The target was an ABC transporter ATP-binding protein from Bacteroidales.

Target sequence: MLHINNACIAFGTEVLFSGFEMKLEKGETACIVGQSGCGKTSLLNAVMGFVPLYEGTIKVGGTLLDKSTIDLVRRQIAWIPQELALPFEWVKEMVSLPFELKVNRSVPFSEERLFMCFDELGLEHELYFKRVNEVSGGQRQRIMLAVAALLNKPLIVIDEPTSALDTGSTDKVLAFFRRQAEKGAAVLAVSHDKDFASGCHYLIEL

Starting binder: SREKLNRLIPKIWMANMLAQDILYDINDPNDSPELKKAKRELKDIEDKLFDAAGDEKKMAKYHKQQLAKIAEINELARQQ

Computed backbone of the complex, before any changes:
């Protein structure tokens, strides 16, 4: 599902990393670990086509990522960044919009299925009825993880999924990842938390 | 400059997520002339970004242009 070969990311004279390789198949979960500033977020941004590789290649679903394929690659990915600055006033708006898009028209929105994901992720159903500014960043991130799961994208990519969570909530996110993998998704996270990462099928050091 | 990019990337991601359907269908025959032009301009910006690997100043420039162009596309799409 995801194949990264000999990847190098650089900004001016600073090389964040070089020679990075990984594979992630459908049904698998992986977590890339590393210290703050080592390039974990930049690597996810490269998979999405926002940061060009200095060297190496990325393939998503067998499609090589380049100028001509960036839209085909992005269609296969549900991406959840660490911090969400969403322009929505209400959580209902935030969760419903992705299902209104042409690319997602085959996947109907269901409050019932959303609340099942909320239960799995340790989220109170009342959050759905709140203003976006009334929920925490960690709650917003998990809400968007639920949306990503319901969109049935073959690759789910999430940046620091546990950065503001207690141990109980962290375990629920890991179990949620495993359930998405059992449904045929590939799940990739980046984290500084090695204990979280060890709960995935693969822990990969950056 | 990495700090500058780190502040831009979440905004670009959100704009791209909200525009994914619009950006995916670059040749929609129902698009206004203004929207068709804006989509072509975004493609040109993204092509330049891919050619800017390792060039911090060019990457920062094109990321700002990318964000602004996606916002323009979303506005034009909302108006039609």

All structures and outcomes here were computed, and none was measured.

Step 1 made two replacements in the starting binder, L23D in helix 1 and Q66Y in helix 3. L23 had no lasting contact with the target, and Q66 only grazed target F50. The variant scored about level with the start, which remained the running best. D23 found no partner and Y66 merely brushed target R74, so both positions probably lay too far out to matter much.

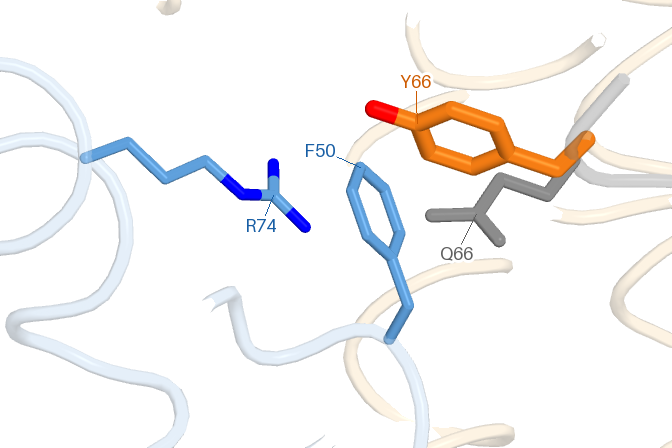
Q66Y, with the old side chain in gray, the new one in orange, and target F50 and R74 in blue. In every panel, a dashed line is a polar contact in that particular model; only those that persist from model to model count as bonds in the text.

Step 2 made the replacement I12V in helix 1, where the isoleucine had rested against target F50. This was predicted to improve binding greatly, and the variant became the running best. The valine, one carbon smaller, touched that ring only lightly. Binder M17, L49 and M59 gained packing against target L101, F50 and V51, respectively, while binder D51 lost its salt bridge to target K67. The smaller side chain may have let the helices settle differently in this particular design, but its own contact did not explain so large a gain.

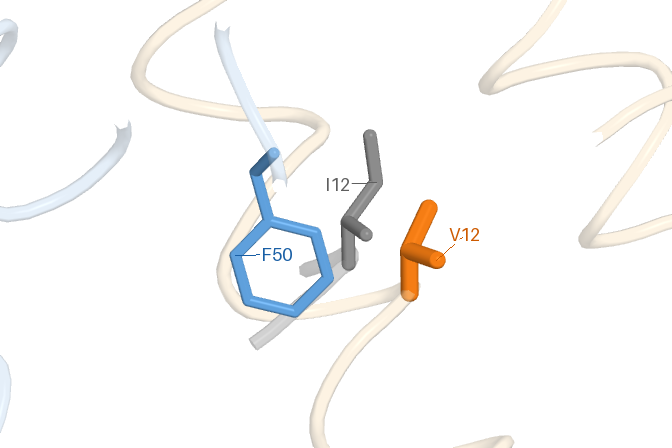
I12V beside target F50.

Step 3 combined P10R in helix 1 with H63A in helix 3. P10 had lightly touched target W79, E83 and L84, while H63 had packed against target F50 and hydrogen-bonded to its backbone. The pair scored below the running best and was dropped. R10 reached target E83, but A63 made no stable contact, and the packing gained in step 2 disappeared. Either the missing histidine contacts or the long, charged arginine could have shifted the binder.

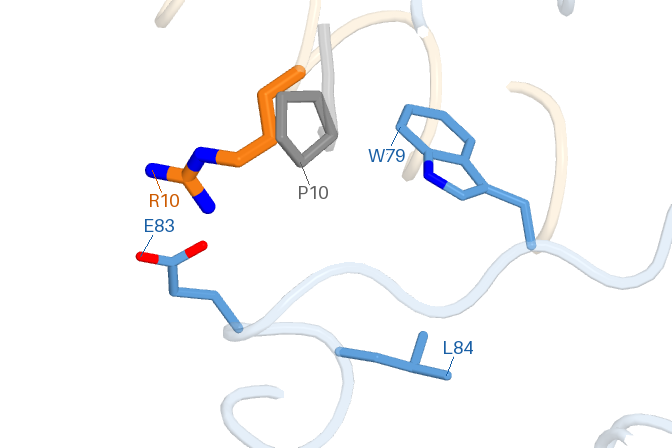
P10R with target W79, E83 and L84.

Step 4 paired L18Y in helix 1 with G54M in the loop after helix 2. L18 had lain against target F88, and G54 had shared a backbone hydrogen bond with target G12. The variant scored above the running best, and both replacements were carried forward. Y18 now met target L97, and M54 nestled against target A10, F11, V51 and P52. Along helix 1, contacts with target T41, W79 and A85 were gained, while those with L84 and P87 were lost, as was the salt bridge from binder R2 to target E14. A flexible, nonpolar methionine plausibly covered a hydrophobic patch that glycine could not, although its contribution was not separated from the tyrosine's.

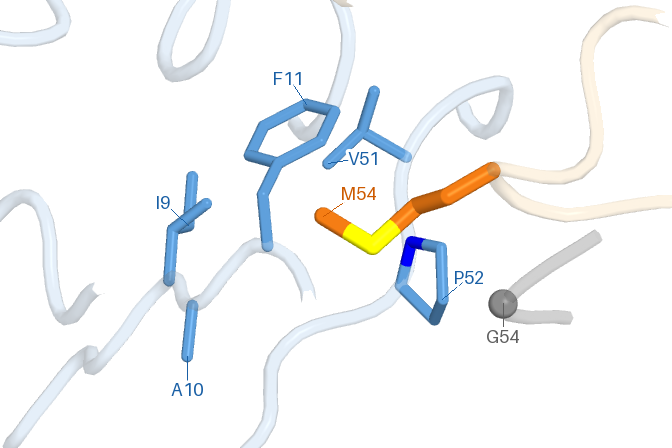
G54M among target I9, A10, F11, V51 and P52, with the old binder laid onto the new pose.

Step 5 tried Y18M together with D47K in helix 2. Y18 had been touching target L97, and D47 target K67. Predicted binding hardly changed, and neither replacement was kept. M18 had no persistent contact, while K47 still lay against target K67 despite their like charges. Unless the two effects cancelled, neither the ring at position 18 nor the negative charge at 47 was essential.

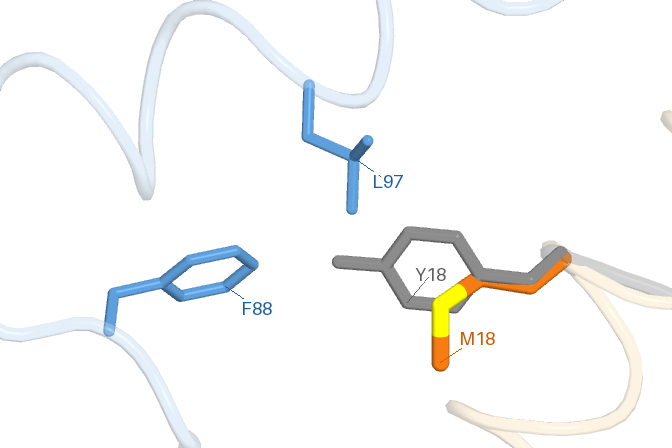
Y18M near target F88 and L97.

Step 6 introduced Y24D at the end of helix 1, where the tyrosine had leaned on target K102 and V103. The result was roughly a tie, so the running best stood. D24 formed a salt bridge with target R75, and binder R7 formed another with target E83, while binder D25 stopped packing against target K102. Exposed charge pairs must compete with water, and these may have done no more than offset the lost packing.

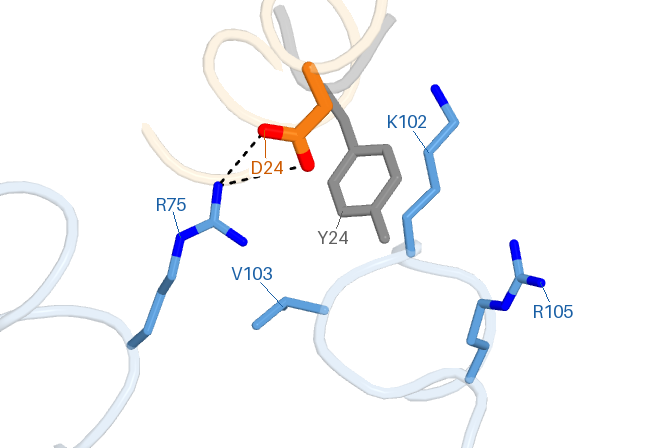
Y24D with target R75, K102, V103 and R105.

Step 7 turned two helix 2 acids into neutral amides, D47Q and D51Q. Both aspartates had packed against target K67, and in the running best D51 again held a salt bridge to it. The change was predicted to impair binding and was set aside. Q47 lost regular contact with the target, and Q51 only skimmed the lysine. Since position 47 had tolerated a charge reversal in step 5, the lost D51 salt bridge was the likelier cause, though this step did not isolate it.

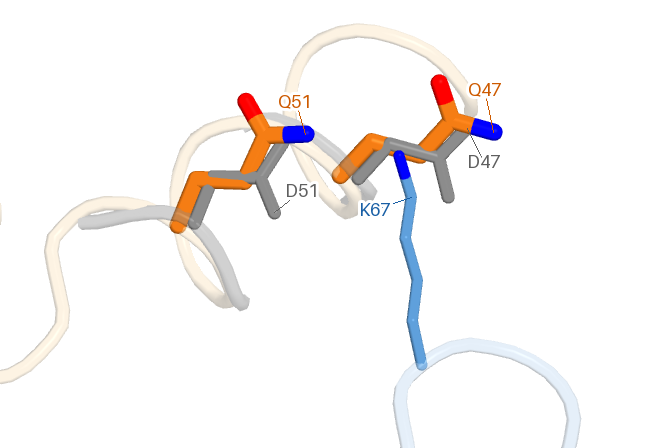
D47Q and D51Q beside target K67.

Step 8 made the replacement W13E in the middle of helix 1, where the tryptophan had sat against target M48, F50 and W79. It scored far below the running best, and W13 stayed. The glutamate touched the same residues and even hydrogen-bonded to target W79. However, binder N6 lost its hydrogen bond to target N45, binder I9 came away from target W79, and binder D21 lost a backbone hydrogen bond to target K102. Placing a carboxylate among sulfur and aromatic rings probably carried a desolvation cost that new contacts, here and elsewhere, could not repay.

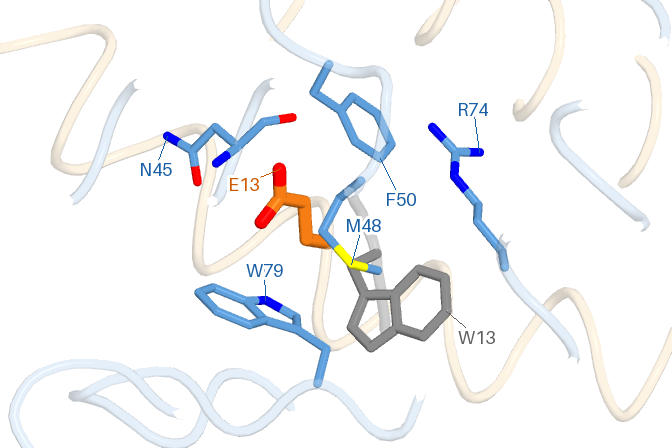
W13E among target N45, M48, F50, R74 and W79.

Step 9 tested M14F, at a helix 1 methionine that had packed against target L86. The variant scored on a par with the running best and was not adopted. F14 kept the same partner, while binder K11 lost touch with target A85. The leucine seemed to accept a flexible or an aromatic hydrophobic neighbour about equally.

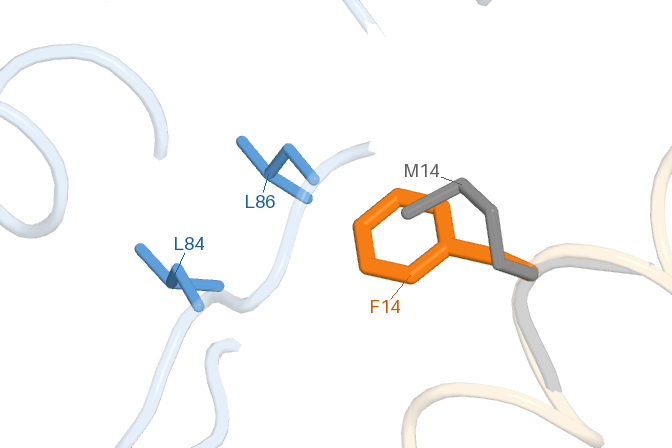
M14F beside target L84 and L86.

Step 10 placed D21L in helix 1. The aspartate had packed against target L101 and K102, holding the lysine through both a salt bridge and backbone hydrogen bonds. The replacement was predicted to impair binding severely and was discarded. L21 lay against target E100 and L101 but had no link to K102. Binder M17 also moved from target L101 to P98, and binder F50 left target D66. Leucine resembles aspartate in shape but lacks its charge and hydrogen-bond acceptors, which pointed to the polar contacts as the important loss.

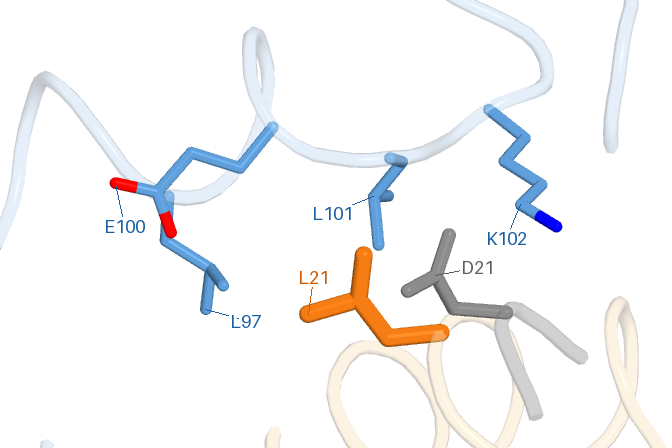
D21L with target L97, E100, L101 and K102.

Step 11 combined W13V and Y18M. W13 had covered target M48, F50 and W79, and Y18 had touched target L97. This variant fell far below the running best and was not kept. V13 still reached target F50 and W79 but not M48, while M18 stayed on target L97. Binder N6 lost its contacts with target T41 and N45, and binder I9 lost target W79. Given the level result with Y18M in step 5, the likelier cause was that valine, although hydrophobic, was too small to stand in for the indole ring.

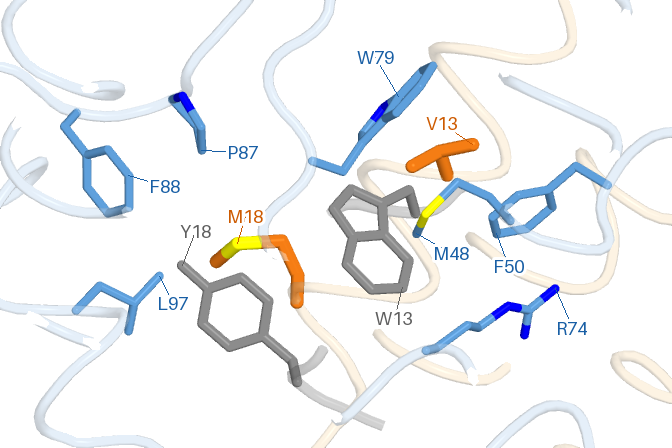
W13V and Y18M with target M48, F50, W79, F88 and L97.

Step 12 joined Y24L to D47E. Y24 had rested on target K102 and V103, and D47 on target K67. Predicted binding was essentially unchanged, leaving the running best in place. L24 retained target K102, and E47 retained K67. Binder M17 lost its packing with target L101, binder D25 its packing with target K102, and binder D21 its salt bridge to that lysine. That last loss suggested that the value of D21 lay at least partly in its hydrogen bonds.

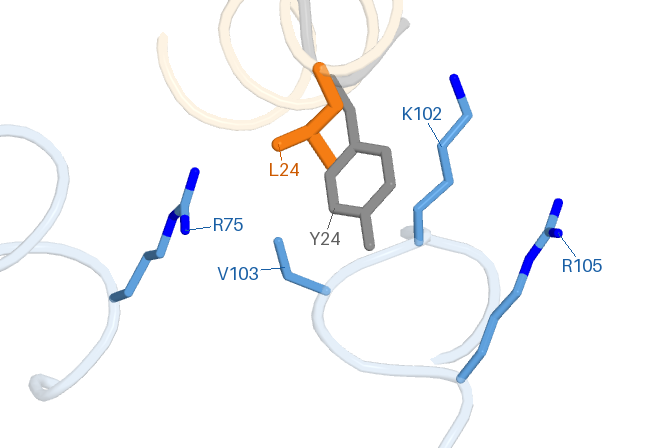
Y24L near target R75, K102, V103 and R105.

Step 13 made the single replacement P10M. In the running best, the proline sat against target W79 and P81. Methionine scored below it, so proline was retained. M10 touched target P81, L84 and A85 but no longer W79, and binder M14 gained target F88. Meanwhile, binder N6 and K11 lost their packing with target T41 and A85, and the salt bridge from binder D21 to target K102 broke. As may have happened with arginine in step 3, a long side chain here seemed to disturb the seating of helix 1.

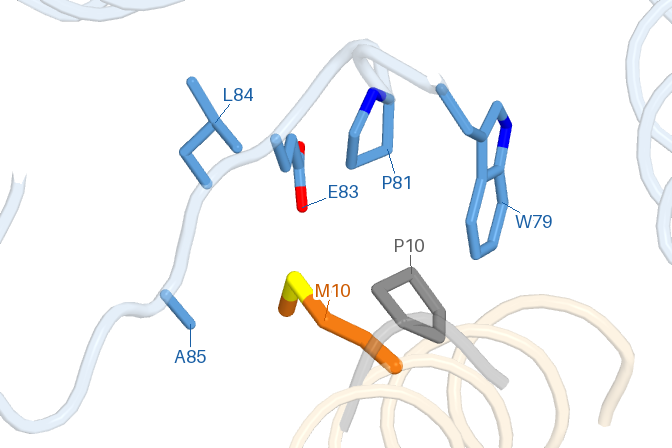
P10M among target W79, P81, E83, L84 and A85.

Step 14 coupled R7K with V12I, which restored the starting residue at position 12. R7 had no regular partner, and V12 now packed against target F50. The pair scored about the same as the running best and was not carried forward. K7 grazed target E83, I12 stayed on target F50, and binder W13 lost target M48. The contacts did not explain why the large advantage of valine in step 2 was absent. It may have depended on the earlier background, or R7K may have masked it.

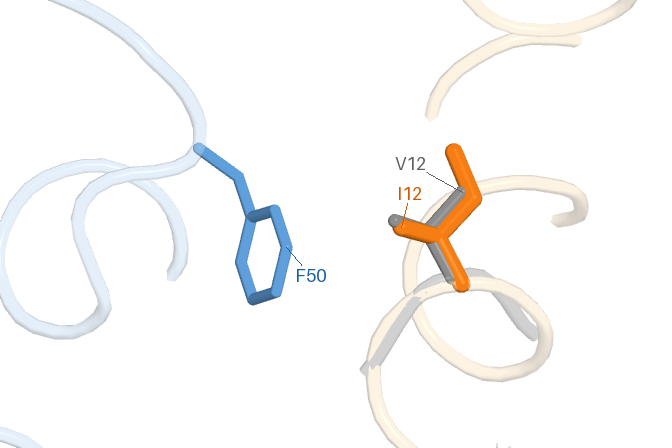
V12I beside target F50.

Step 15 tried D21I, replacing the aspartate that touched target L101 and made polar bonds to K102. The variant scored far below the running best and was dropped. I21 kept only target L101. Binder D25 lost both its packing and its salt bridge with target K102, and binder D47 parted from target K67. Like leucine, isoleucine apparently could not make up for the polar hold on K102 with nonpolar contact.

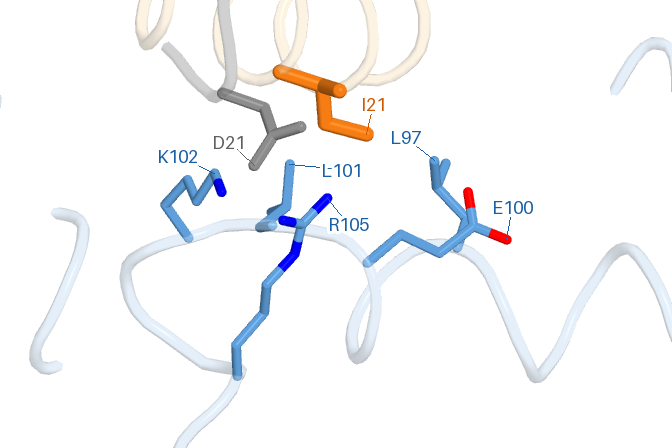
D21I with target L97, E100, L101, K102 and R105.

Step 16 combined D21W with F50Q in helix 2. D21 had engaged target L101 and K102, while binder F50 had lain across target D66, K67 and I70. Together the replacements were predicted to impair binding heavily, and neither was kept. In the new pose, W21 met target P98, L151 and K153, and Q50 retained only target I70. Binder Y18 gained target F88, and binder D47 lost target K67. Removing D21 could have been enough, judging by steps 10 and 15, so the cost of losing the phenylalanine remained unknown.

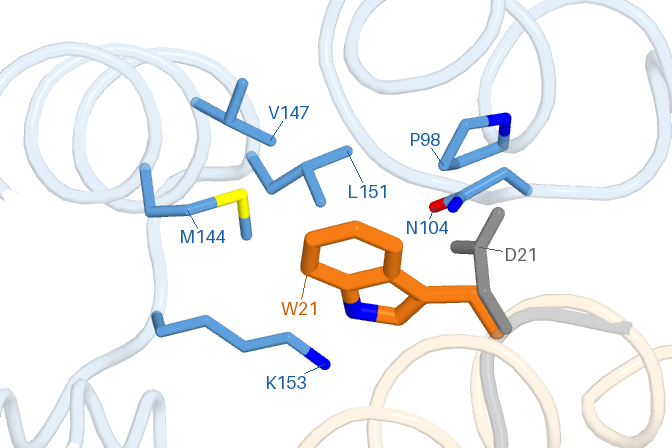
D21W near target P98, L151 and K153, with the old binder laid onto the new pose.

Step 17 made the replacement D51T, at the helix 2 aspartate that packed against target K67 and paired with its charge. Threonine was predicted to impair binding, and the running best stood. T51 made no lasting contact with the target. This single replacement agreed with step 7 and supported the inference that a negative charge at position 51 helped to hold the lysine in this design.

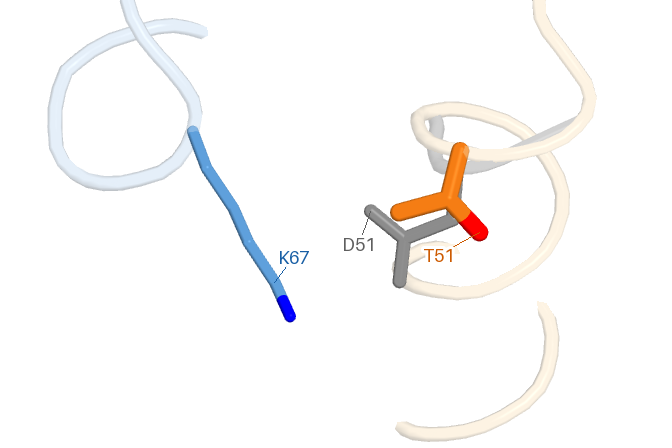
D51T beside target K67.

The best design overall was the one from step 4, which carried I12V, L18Y and G54M and scored far above the start, with a confidently predicted interface.

Final binder: SREKLNRLIPKVWMANMYAQDILYDINDPNDSPELKKAKRELKDIEDKLFDAAMDEKKMAKYHKQQLAKIAEINELARQQ

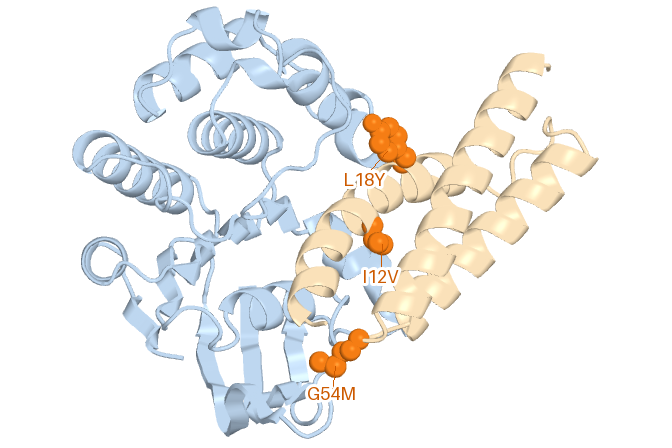
The whole final complex, with the target in pale blue, the binder in pale orange, and the side chains that differ from the start as orange spheres.

The predictions favored a binder anchored at two points along helix 1. Position 13 did best with a large aromatic side chain over target M48, F50 and W79, and position 21 with an aspartate able to hydrogen-bond and pair with target K102. On helix 2, an acid at position 51 facing target K67 added support. The best design also had a compact proline at 10, a valine at 12 whose advantage appeared to depend on context, and a methionine at 54 against target A10, F11, V51 and P52, whose benefit was seen only together with Y18.

Binder positions 14, 24 and 47 tolerated the alternatives seen in the level-scoring variants, and extra salt bridges at the edge brought no net gain. The predictions argued against a charged or small residue at 13, a hydrophobic one at 21, a long one at 10 and a neutral one at 51.